# A nanobody against a DksA C4-type domain-containing protein

The binder covers a patch where a helix ends and runs into a loop, a surface mixing hydrophobic and charged side chains. The target is a DksA C4-type domain-containing protein from Bacillaceae, possibly a single domain of it, and the binder is a 125-residue nanobody. Every structure and outcome here is computed, and none is measured.

Target sequence: MYESIRHELLVMRDELKQSLYRNTASTNPQVRQYIQDDLDDVERALLKLEIGVFGVDESTGAQIPYHKLSALPTARTEEEIMYH

Starting nanobody: EVQLQASGGGFVQPGGSLRLSCAASGYTISYFNMGWFRQAPGKEREFVSAISSSSDGTTYYADSVKGRFTISRDNSKNTVYLQMNSLRAEDTATYYCAPGVGRRSAASVEAYKYWGQGTQVTVSS

Numbering is sequential along each chain, rather than by an antibody scheme. At the start, the binder's framework residue Val2 makes a backbone hydrogen bond to target Glu50 and rests against Glu50 and Ile51. The binder's CDR1 loop lies along the helix, while CDR3 reaches from the helix end to the target's loop.

## Gly102 to Asn

How should the Gly102 to Asn candidate rank against the starting design in predicted binding?

Prediction: About level, so the starting design stays.

Gly102, in CDR3, only grazes target Glu58. Asparagine adds an amide capable of hydrogen bonding, but the candidate has no reliable pose to show whether it finds a partner.

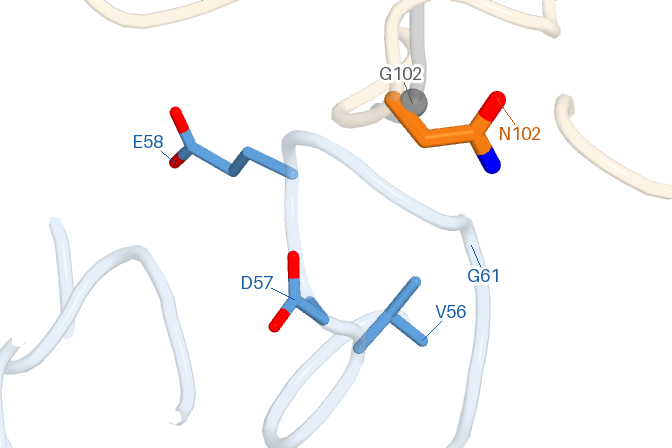
Gly102 to Asn near target Val56, Asp57, Glu58 and Gly61, with the old side chain gray, the new one orange and target residues blue. The close-ups each come from a single predicted structure, whose polar contacts are dashed; some don't hold up in repeat predictions, and the text doesn't count them.

## Arg103 to Tyr

True or false: with Arg103 to Tyr, the nanobody is expected to bind less well than the best design so far.

Prediction: False; it binds about as well, and the swap is not kept.

This CDR3 arginine hydrogen-bonds to target Glu58, backbone to backbone. Tyrosine offers the same backbone groups, which may explain the tolerance, though its placement is uncertain.

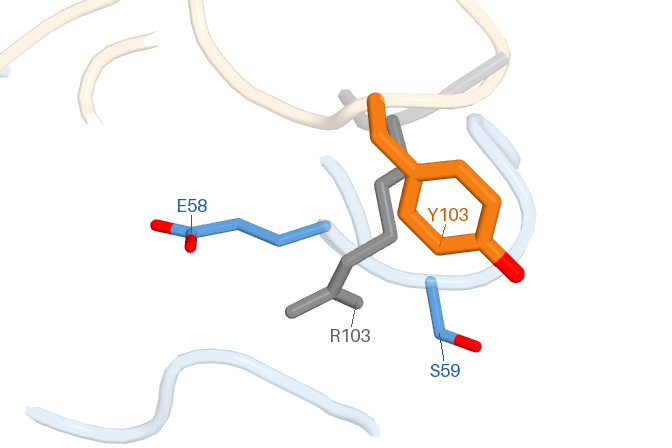
Arg103 to Tyr beside target Glu58 and Ser59.

## Tyr27 to Gly

Does Tyr27 to Gly reduce predicted binding?

Prediction: Yes, it reduces it, and tyrosine stays.

Tyr27, in CDR1, has no consistent target contact here, and the glycine candidate cannot be placed with confidence, so contacts do not explain the loss. Replacing a ring with flexible glycine may loosen the loop.

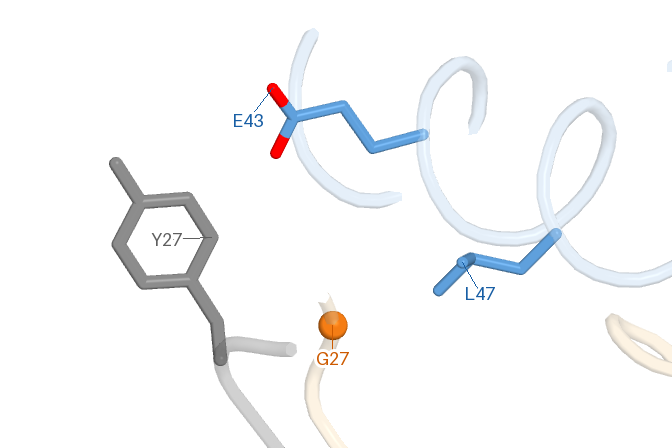
Tyr27 to Gly, overlaid on the earlier pose, near target Glu43 and Leu47.

## Tyr31 to His

Is predicted binding better after Tyr31 to His, or not?

Prediction: It is worse, and the swap is dropped.

Tyr31, in CDR1, lies against target Arg44 and Leu47. The more polar histidine ring may suit that stretch of helix less well, but no dependable pose confirms this.

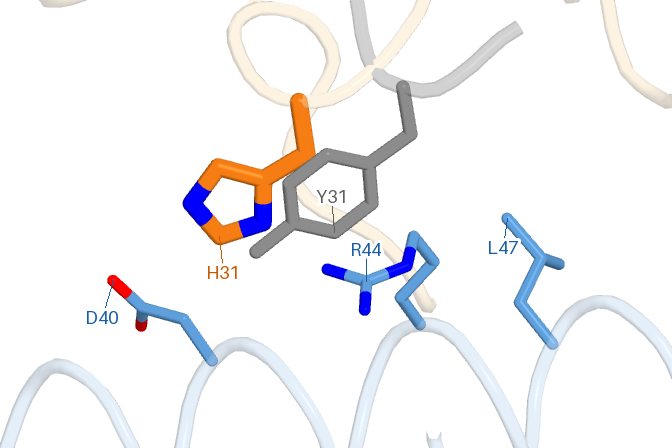
Tyr31 to His near target Asp40, Arg44 and Leu47.

## Tyr114 to Ile

Where should Tyr114 to Ile rank against the best design so far in predicted binding?

Prediction: Below it, so the swap is set aside.

Tyr114, in CDR3, rests on target Ile51. Isoleucine is hydrophobic too, but branched rather than flat. Its pose is unresolved, though the result suggests that hydrophobicity alone is not enough here.

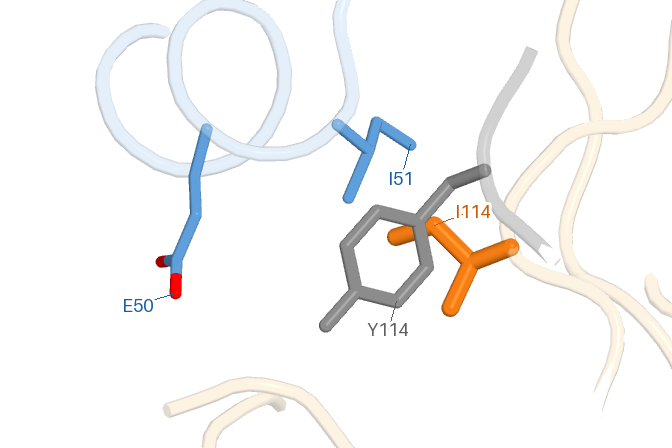
Tyr114 to Ile beside target Glu50 and Ile51.

## Pro99 to Asp

True or false: Pro99 to Asp weakens predicted binding.

Prediction: True, it binds less well, and proline stays.

Pro99, in CDR3, also touches target Ile51. Aspartate would put a charge against that nonpolar side chain and remove proline's backbone restraint. Either could matter, and the model settles on no clear pose.

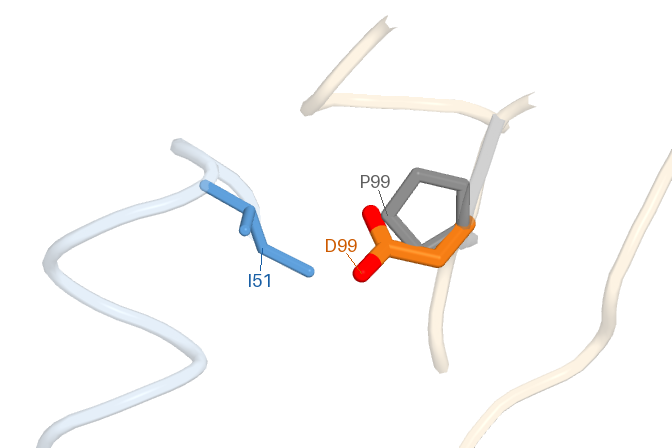
Pro99 to Asp, overlaid on the earlier pose, beside target Ile51.

## Tyr31 to Trp

Does Tyr31 to Trp lower predicted binding?

Prediction: Yes, it lowers it, and the swap is discarded.

Tryptophan brings a larger ring to the spot where the binder's tyrosine meets target Arg44 and Leu47. It may be hard to accommodate, although its position remains uncertain.

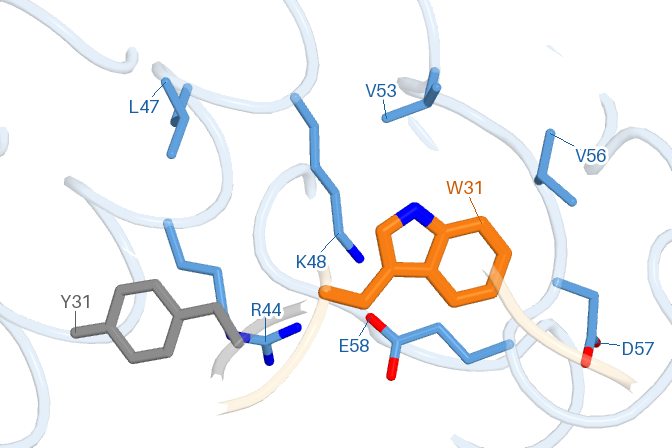
Tyr31 to Trp with target Arg44, Leu47, Lys48, Val53, Val56, Asp57 and Glu58.

## Phe32 to Pro

Is binding expected to be better after Phe32 to Pro, or not?

Prediction: It is worse, so phenylalanine remains.

Phe32, in CDR1, spans target Leu47, Lys48 and Ile51. Proline probably cannot cover the same nonpolar surface and may bend the loop. No trustworthy pose emerges.

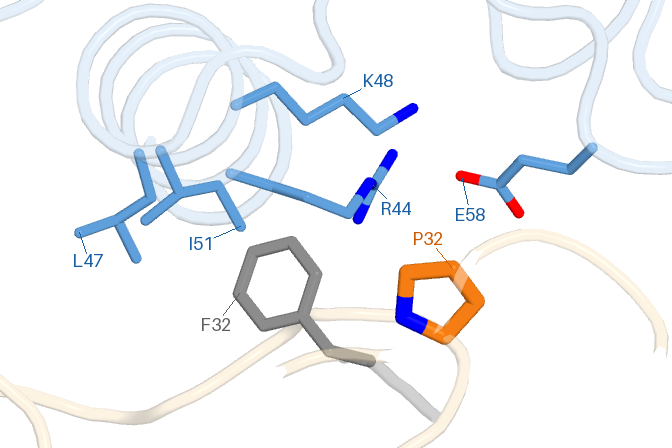
Phe32 to Pro, overlaid on the earlier pose, with target Arg44, Leu47, Lys48, Ile51 and Glu58.

## Tyr31 to Arg

How should Tyr31 to Arg rank against the best design so far in predicted binding?

Prediction: Below it, and the starting design still stands.

The swap replaces the ring touching target Arg44 and Leu47 with a long, positively charged chain. Repulsion from Arg44 is plausible, but the pose is too uncertain to tell.

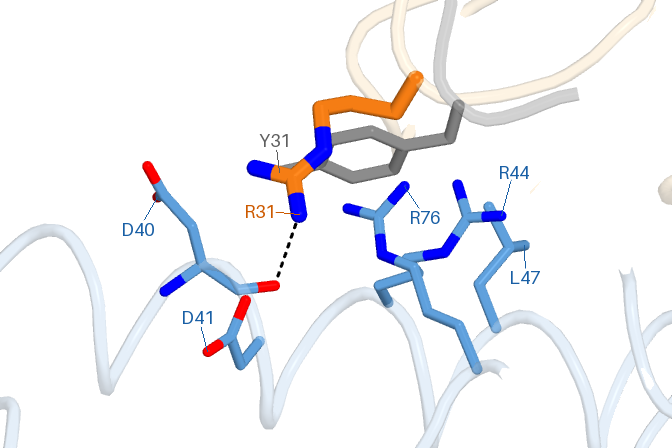
Tyr31 to Arg near target Asp40, Asp41, Arg44, Leu47 and Arg76.

## Lys113 to Leu

True or false: with Lys113 to Leu, the nanobody is expected to bind less well.

Prediction: True, it binds less well, and lysine stays.

Lys113, in CDR3, only brushes target Ile51, Gly52 and Val53. Leucine might seem suited to these nonpolar neighbors, yet the candidate has no reliable pose. Such light contacts leave the loss unexplained.

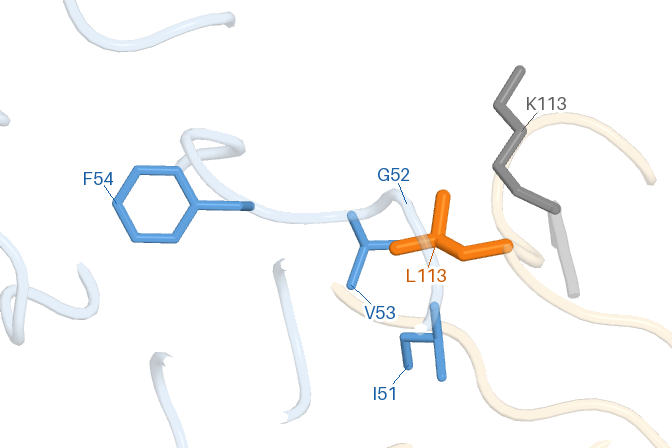
Lys113 to Leu, overlaid on the earlier pose, near target Ile51, Gly52, Val53 and Phe54.

## Arg103 to Glu

Does Arg103 to Glu reduce predicted binding?

Prediction: No, it increases it greatly, and this becomes the best design so far.

Glu103 keeps the backbone hydrogen bond with target Glu58, and the new contacts appear elsewhere. Binder Tyr31 gains a backbone hydrogen bond to Arg44, Phe32 now reaches Arg44, and Val101 meets Glu58.

An acid helping beside another acid is surprising, and the local contacts do not explain it. Neutral tyrosine made little difference, so simply removing the positive charge seems insufficient. Glutamate may favor a loop arrangement that seats the whole binder better.

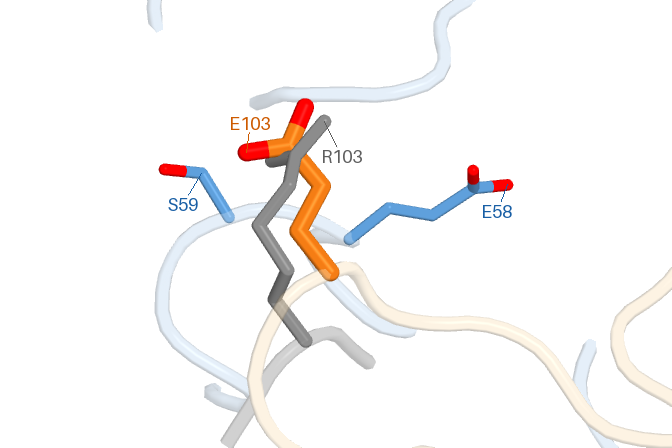
Arg103 to Glu beside target Glu58 and Ser59.

## Val101 to Lys

Is predicted binding better after Val101 to Lys, or not?

Prediction: It is far worse than the Glu103 design, which is retained.

Val101, in CDR3, nestles against target Lys48, Val53 and Glu58. Lysine could in principle pair with Glu58, but would also bring length and positive charge close to Lys48. With no secure pose, a poor fit is only an inference.

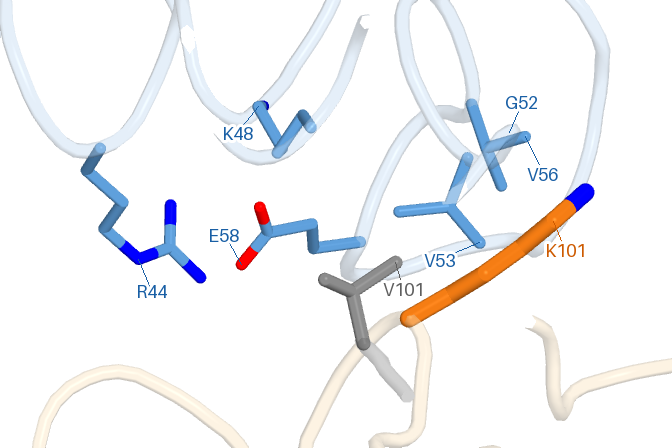
Val101 to Lys, overlaid on the earlier pose, with target Arg44, Lys48, Gly52, Val53, Val56 and Glu58.

## Tyr114 to His

Where should Tyr114 to His rank against the best design so far in predicted binding?

Prediction: Above it, so His114 is carried forward with Glu103.

Histidine rests on target Ile51 just as tyrosine does, so contacts alone do not account for the gain. Isoleucine's poorer showing in the starting design suggests that a flat ring matters, and the smaller ring may fit more comfortably.

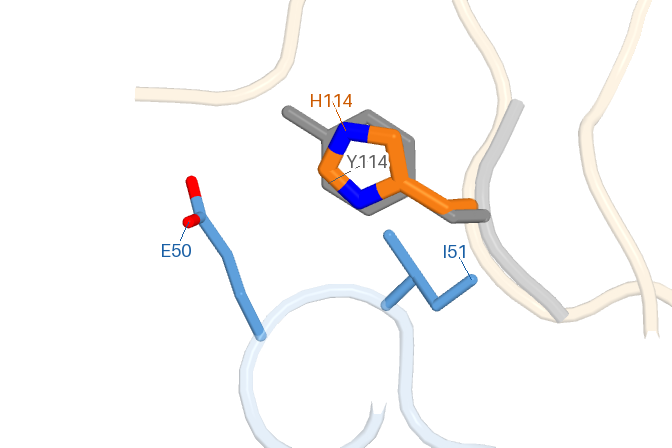
Tyr114 to His beside target Glu50 and Ile51.

## Pro99 to Phe

True or false: Pro99 to Phe leaves predicted binding weaker than in the best design so far.

Prediction: True, it binds much less well, and the swap is dropped.

Phenylalanine offers target Ile51 a nonpolar partner, as proline does, but yields no convincing pose. Since aspartate also loses ground, proline's compact shape or backbone restraint probably matters.

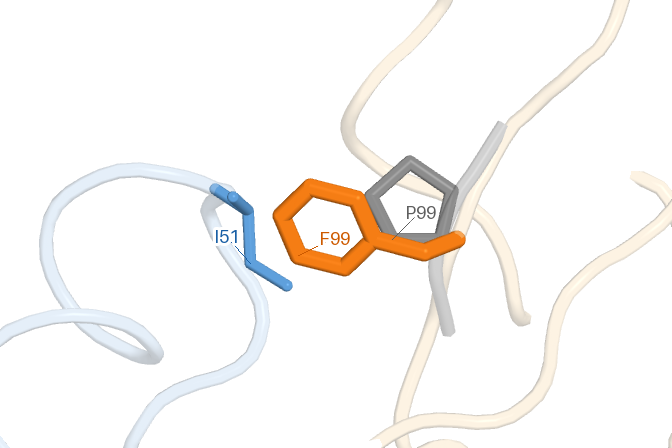
Pro99 to Phe, overlaid on the earlier pose, beside target Ile51.

## Tyr27 to Phe

Does Tyr27 to Phe reduce predicted binding?

Prediction: Yes, sharply, so tyrosine is kept.

By now binder Tyr27 touches target Leu47, and phenylalanine does too. Binder Val101 gains contact with Val56, but Tyr31 loses its backbone hydrogen bond to Arg44 and its packing against Arg44 and Leu47. The hydroxyl of Tyr27, absent from both phenylalanine and glycine, may help hold CDR1 in position.

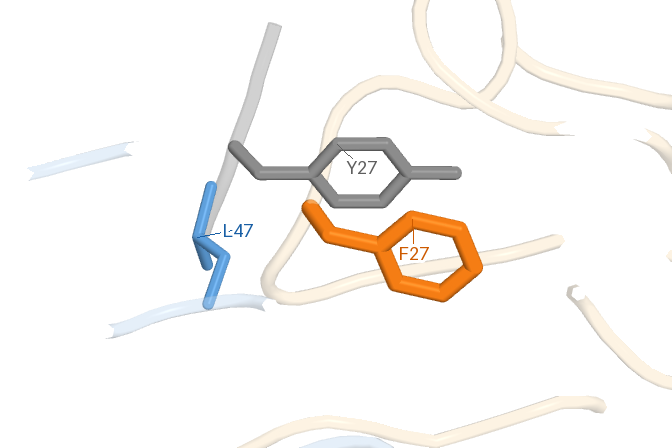
Tyr27 to Phe beside target Leu47.

## Tyr31 to Thr

Is predicted binding better after Tyr31 to Thr, or not?

Prediction: Better, yes, and Thr31 joins Glu103 and His114.

Threonine still touches target Arg44 but gives up tyrosine's backbone hydrogen bond to it and the contact with Leu47. The remaining contact does not explain the gain. A small side chain may let CDR1 settle more easily than histidine, tryptophan or arginine would, though those were tried in the starting design.

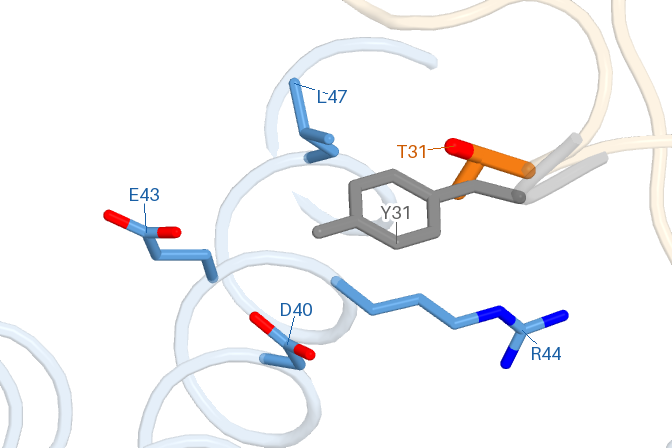
Tyr31 to Thr near target Asp40, Glu43, Arg44 and Leu47.

## Phe32 to His

How should Phe32 to His rank against the best design so far in predicted binding?

Prediction: Far below it, and phenylalanine stays.

Binder Phe32 now covers target Arg44, Leu47, Lys48 and Ile51. Histidine keeps a ring, but a smaller, more polar one, and its pose is unreliable. Together with the proline result, this suggests a need for a broad hydrophobic face.

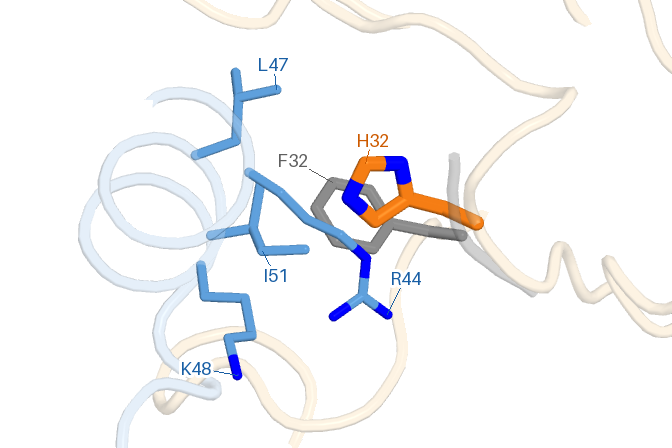
Phe32 to His, overlaid on the earlier pose, with target Arg44, Leu47, Lys48 and Ile51.

## What this target wants from a binder

The best design overall carries Tyr31 to Thr, Arg103 to Glu and Tyr114 to His. It is predicted to bind far better than the start, and its interface is modelled with confidence.

Final nanobody: EVQLQASGGGFVQPGGSLRLSCAASGYTISTFNMGWFRQAPGKEREFVSAISSSSDGTTYYADSVKGRFTISRDNSKNTVYLQMNSLRAEDTATYYCAPGVGERSAASVEAYKHWGQGTQVTVSS

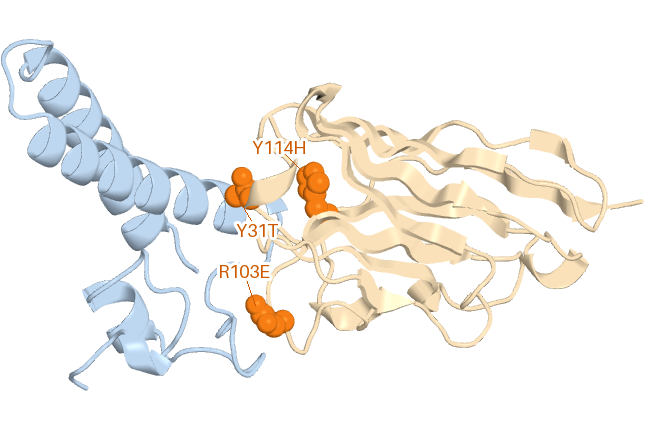
The final complex, with the target pale blue, the binder pale orange and the side chains that differ from the start as orange spheres.

On the helix, the predictions favor surrounding target Ile51 with the binder's Val2, hydrophobic Phe32, compact Pro99 and the small ring of His114. Beside these, they favor Tyr27, hydroxyl intact, at target Leu47 and a small threonine at binder position 31 against Arg44.

Toward the target's loop, they favor the short, nonpolar Val101 against Lys48, Val53, Val56 and Glu58, with binder Lys113 retained beside Gly52. Backbone hydrogen bonds join binder Val2 to target Glu50 and binder position 103 to target Glu58. Glutamate is the preferred residue at 103.

The predictions argue against replacing the binder's Tyr27, Phe32 or Pro99 with any residue tried. They also disfavor lysine at 101, leucine at 113, isoleucine at 114, and histidine, tryptophan or arginine at 31.